Researcher: The target is a DUF3158 family protein, with this sequence: MYRELAKKADVNNVLKQLFSHLETEADYQILFEQVHQARTAFMDYQLEMVQRVRASELQHLPIFMIKDKSSSSGGTFLRWRSMHHTGTGETVWQPLLTDSHVPESLRNQLVAVEKDRILVNMQISIFNYILRQLSECASKIEKVENAL

The starting minibinder is: SKLRKETLEVMEEVFHLLARSAAYAKKSGSKKFMKKFKKLFDKVMKLVKKVYKGEAPGETEEDLLAQAKKLHKELEDFLDILIEDDKNGGGKSN

Modeller: All the structures are computer models, and the effects on binding are predicted from them rather than measured.

Researcher: Is F41T predicted to undermine what the starting binder already does well?

Modeller: Yes, severely. F41, on the binder's second helix, lies against target M83, H84, H85 and T86. With threonine there, the binder has no reliable placement. That target loop probably needs a broad, nonpolar face, which a small polar side chain cannot offer.

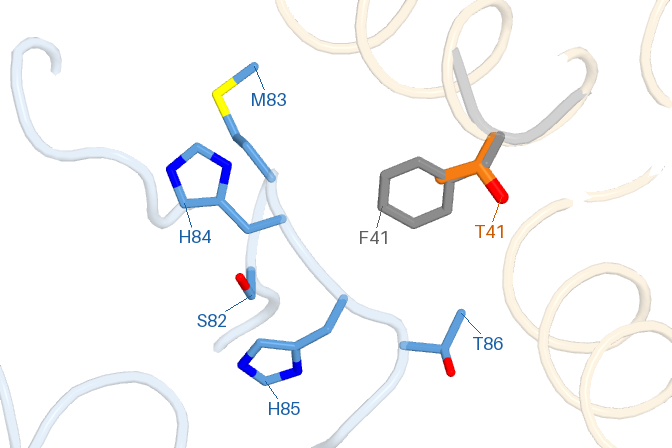
F41T is overlaid on the earlier pose near target S82 to T86, with the old side chain gray, the new one orange and target residues blue. Each close-up shows one of several predicted models, with close polar atoms joined by dashes; some don't hold up in repeat predictions, and the text doesn't count them.

Researcher: Does F41I leave predicted binding increased, decreased or unchanged?

Modeller: Greatly decreased, with no convincing bound arrangement. Isoleucine is hydrophobic, but branched and shorter than phenylalanine, which suggests that shape matters as well as greasiness against this loop.

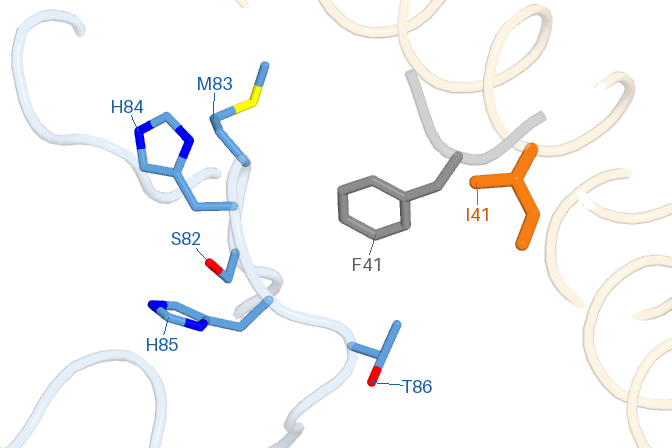
F41I is shown beside target S82, M83, H84, H85 and T86.

Researcher: Tell me plainly whether L18H is expected to help or harm binding.

Modeller: It harms it badly. L18, on the binder's first helix, touches target T86, and the mutant cannot be placed with confidence. Leucine may suit threonine's methyl group better than a more polar side chain does.

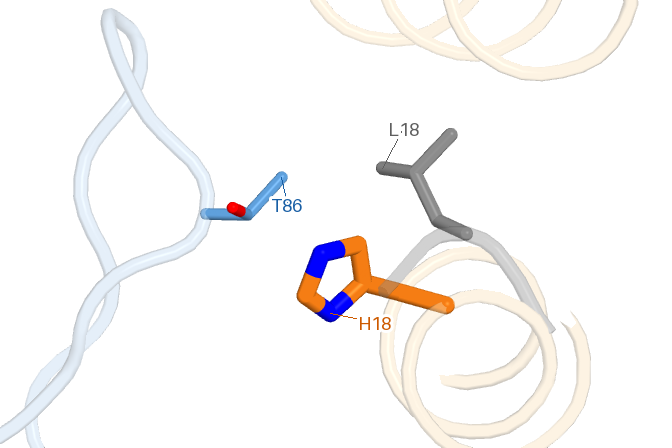
L18H is shown next to target T86.

Researcher: Would E12W tighten or loosen the modelled grip?

Modeller: Loosen it a great deal. Binder E12 rests against target D68 and K69 and hydrogen bonds to the K69 backbone. Tryptophan removes a like charge near D68, yet no dependable complex emerges. The added bulk and the loss of that bond may outweigh any relief.

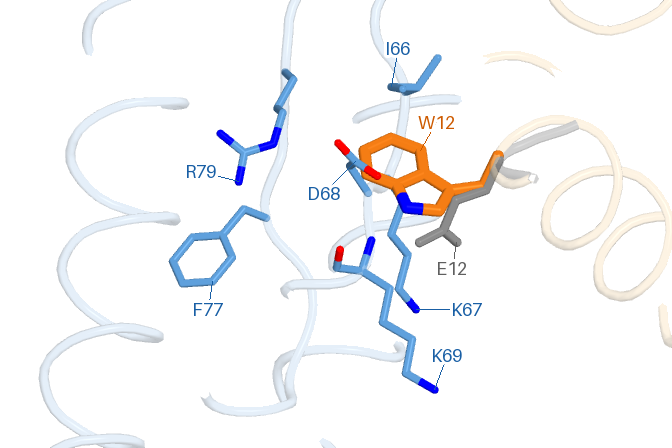
E12W is overlaid on the earlier pose near target I66, K67, D68 and K69.

Researcher: Does K53Q undermine the parent sequence's predicted binding?

Modeller: Yes, heavily. Binder K53 leans on target Q59 and hydrogen bonds to the backbone of Q59, L61 and I63. The mutant's position is uncertain. Lysine's long reach and charged tip probably suit those backbone carbonyls better than a shorter, neutral amide.

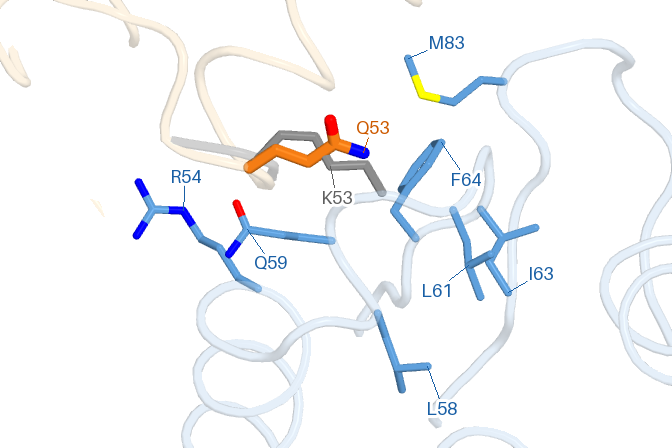
K53Q is overlaid on the earlier pose near target Q59, L61 and I63.

Researcher: How would you classify the predicted effect of M45Y on binding?

Modeller: About unchanged. Tyrosine keeps methionine's contact with target M83 and adds F64. Elsewhere, binder L8 meets target V50 and Q51, and binder E9 meets target L47. However, binder E12 leaves the like-charged target D68 and loses its bond to the K69 backbone. These shifts may cancel, and the parent sequence keeps M45.

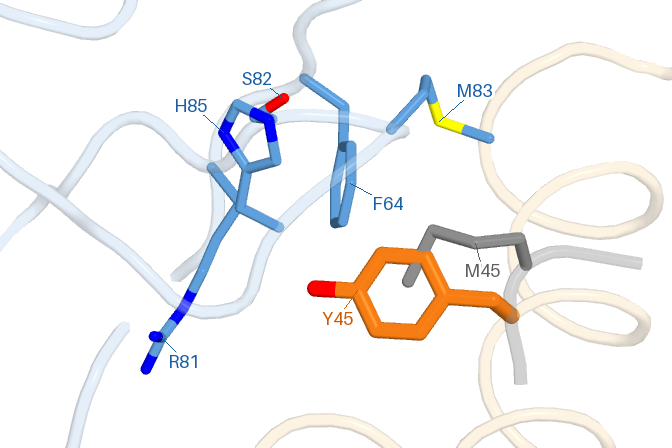
M45Y is shown with target F64, R81 and M83.

Researcher: Should V48F help or harm binding?

Modeller: The prediction is serious harm. Binder V48 sits against target F64, whereas the mutant finds no clear way to bind. Aromatic rings can pair well, but there may be too little room for another here.

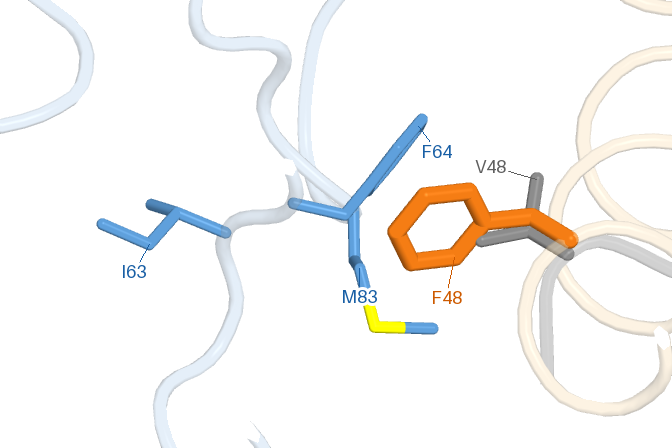
V48F is overlaid on the earlier pose near target I63, F64 and M83.

Researcher: Would V48W and K53E together tighten or loosen the grip?

Modeller: Loosen it sharply in the prediction, leaving no trustworthy arrangement. Tryptophan may crowd target F64 where valine fits, and glutamate cannot donate lysine's hydrogen bonds to the target backbone. This mutant doesn't separate the two effects.

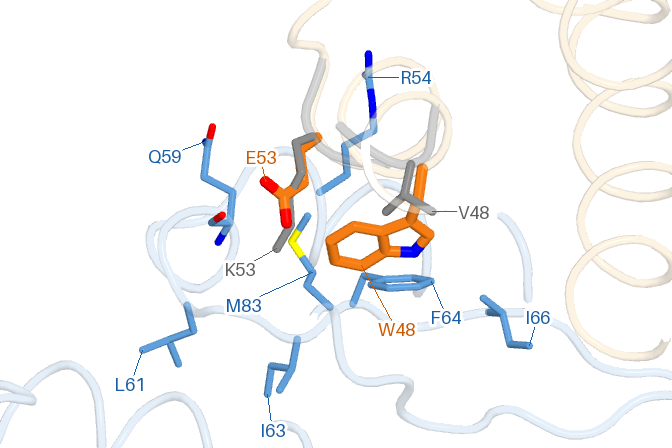
V48W and K53E are overlaid on the earlier pose near target Q59, L61, I63 and F64.

Researcher: Do K5Y and L8Y together undermine what the parent sequence does well?

Modeller: No, they are predicted to build on it, and both join the parent sequence. Beforehand, binder K5 only grazes target D44 and L47, and binder L8 grazes L47. The new Y8 lies against target L47 and V50 and hydrogen bonds to Q51, while Y5 makes no consistent contact. A ring with a hydroxyl seems suited to this partly nonpolar target helix. That points toward Y8, though neither mutation is assessed alone.

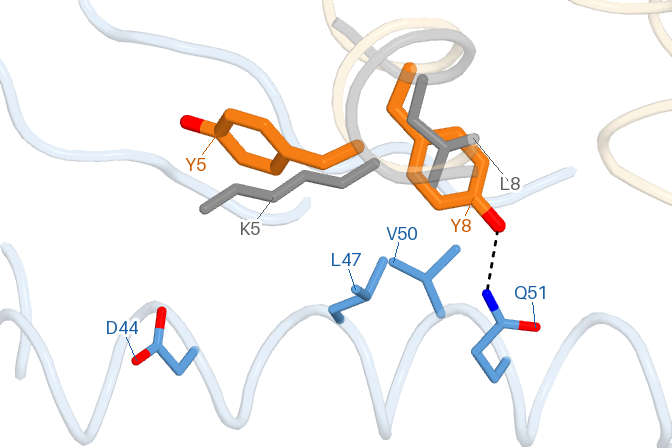
K5Y and L8Y are shown with target D44, L47, V50 and Q51.

Researcher: On that new parent sequence, is binding increased, decreased or unchanged by A19I?

Modeller: Predicted binding is much decreased. Binder A19 has no persistent target contact, yet isoleucine leaves the complex poorly defined. Lost contacts don't explain this; a branched, nonpolar group may be a poor match for the surroundings.

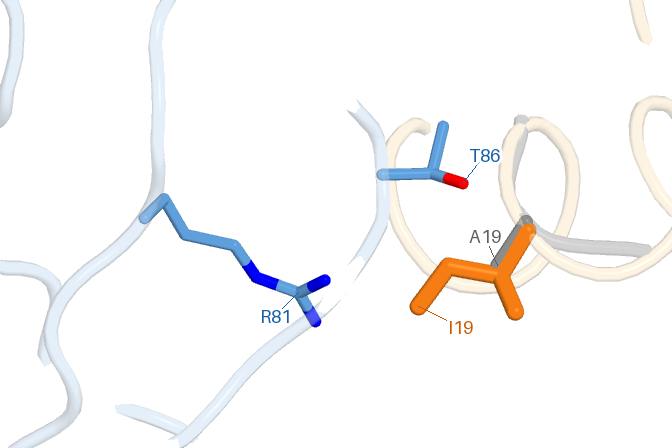
A19I is overlaid on the earlier pose near target R81 and T86.

Researcher: Plainly, does F41H help or harm?

Modeller: It greatly harms predicted binding. Phenylalanine's fit along target M83 to T86 gives way to an uncertain placement. Histidine keeps a ring but is smaller and more polar. Together with threonine and isoleucine, it suggests this loop wants a side chain both flat and hydrophobic.

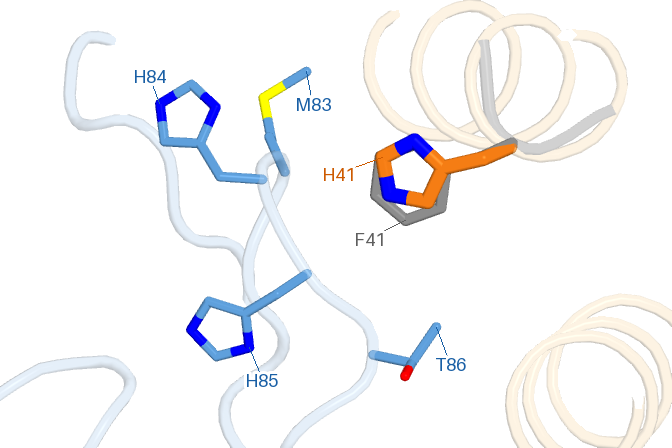
F41H is overlaid on the earlier pose near target M83, H84, H85 and T86.

Researcher: Would V48M tighten or loosen the computed hold?

Modeller: Loosen it considerably. In the current parent sequence, V48 nestles against target F64 and M83, but the mutant has no settled position. Even flexible methionine may be too large, consistent with the bulkier replacements here.

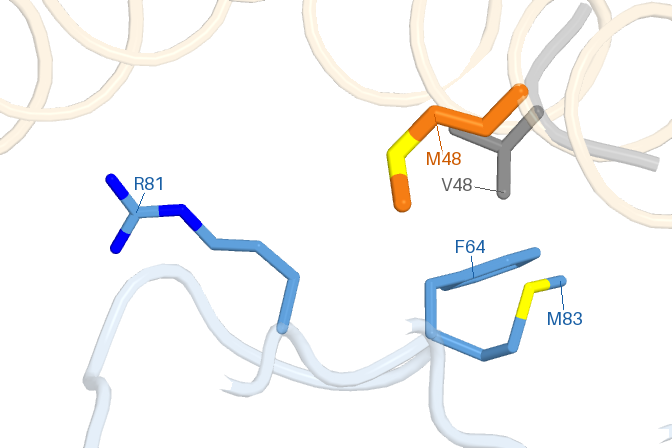
V48M is shown with target F64, R81 and M83.

Researcher: Does R4E undermine the parent sequence's hold on the target?

Modeller: No, it strengthens the predicted hold and is carried forward. Binder R4 touches target Q51, and in the starting complex it lies near the like-charged target R54. Glutamate hydrogen bonds to Q51 and forms a salt bridge with R54, so complementary charge is a likely reason for the gain.

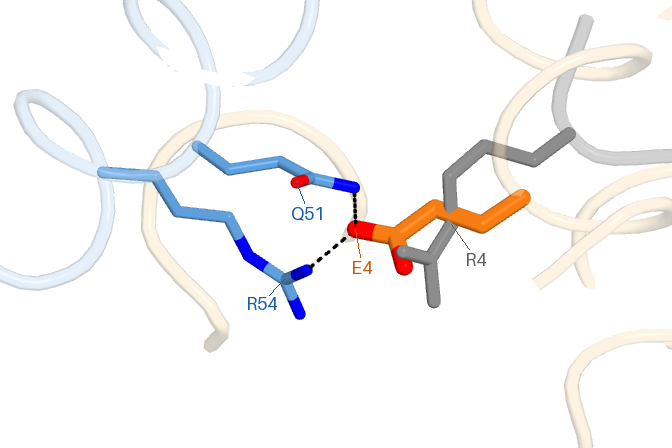
R4E is shown beside target Q51 and R54.

Researcher: Classify the expected effect of L18R on binding.

Modeller: Decreased, by a wide margin. Leucine's contact with target T86 is replaced by no credible binding arrangement. As with histidine, a polar group seems unwelcome here, and arginine adds length and charge too.

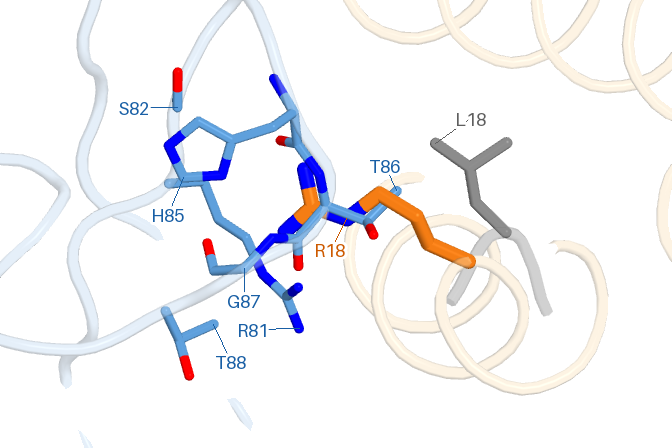
L18R is overlaid on the earlier pose near target R81, H85, T86 and G87.

Researcher: Tell me whether K53W helps or harms.

Modeller: It does major harm to modelled binding, and where the binder sits becomes unclear. A rigid indole probably cannot reproduce lysine's bonds to the backbone of target Q59, L61 and I63. Like glutamine and glutamate, it lacks the positive tip.

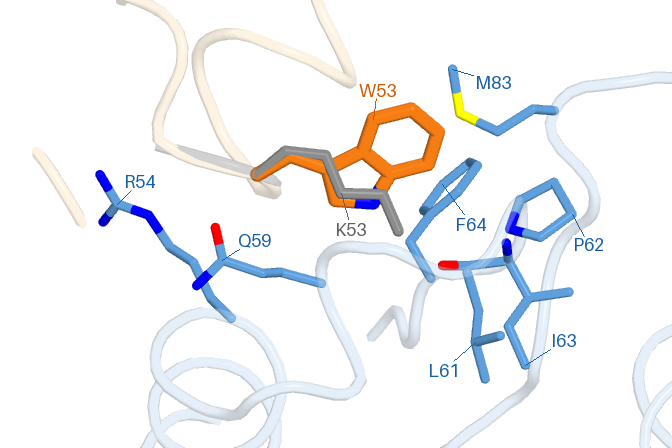
K53W is overlaid on the earlier pose near target Q59, L61, P62 and I63.

Researcher: Would A19D tighten or loosen the grip?

Modeller: It is predicted to tighten it, and the mutation is kept. In this parent sequence, A19 just brushes target T86. Aspartate makes a salt bridge with target R81 and a hydrogen bond to the G87 backbone. Binder F15, A22 and M45 also gain contacts with target R81, T86 and F64, respectively. The contrast with isoleucine suggests that this spot rewards charge and hydrogen bonding over nonpolar bulk.

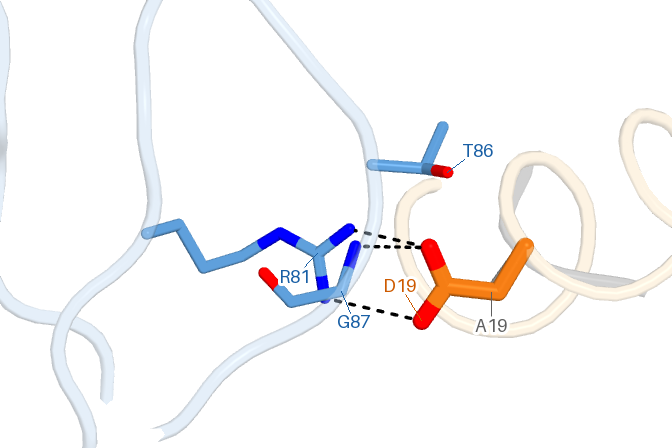
A19D is shown with target R81, T86 and G87.

Researcher: Which sequence ranks best overall?

Modeller: The one carrying R4E, K5Y, L8Y and A19D. Its predicted binding is far better than the starting binder's, and its interface is modelled with confidence: SKLEYETYEVMEEVFHLLDRSAAYAKKSGSKKFMKKFKKLFDKVMKLVKKVYKGEAPGETEEDLLAQAKKLHKELEDFLDILIEDDKNGGGKSN

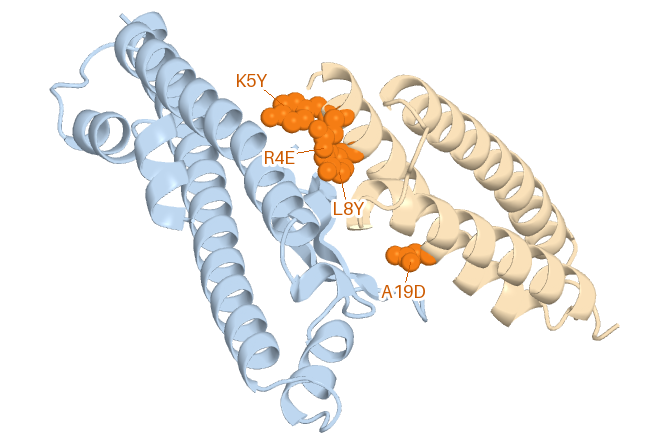
The whole final complex shows the target in pale blue and the binder in pale orange, with side chains that differ from the start as orange spheres.

Researcher: What does this target want from a binder?

Modeller: On the binder's first helix, the predictions favor acids facing target arginines: E4 opposite R54 and D19 opposite R81. They favor the Y5 and Y8 pair, which both touch target L47 in the final complex, with Y8 also against V50 and Q51. Position 12 suits glutamate, bonded to the target K69 backbone, and position 18 suits nonpolar leucine beside target T86.

On the second helix, they favor a flat hydrophobic ring at 41 against target M83 to T86, compact valine at 48 against target F64 and M83, and lysine at 53 for the target backbone around L61. Position 45 accepts methionine or tyrosine. Binder F15 and Y52 cover target F64 and I66, and binder H16 bonds to target D68, though no mutant probes them.

The predictions argue against smaller or polar replacements at binder position 41, extra bulk at 48, losing lysine at 53, histidine or arginine at 18, tryptophan at 12 and isoleucine at 19.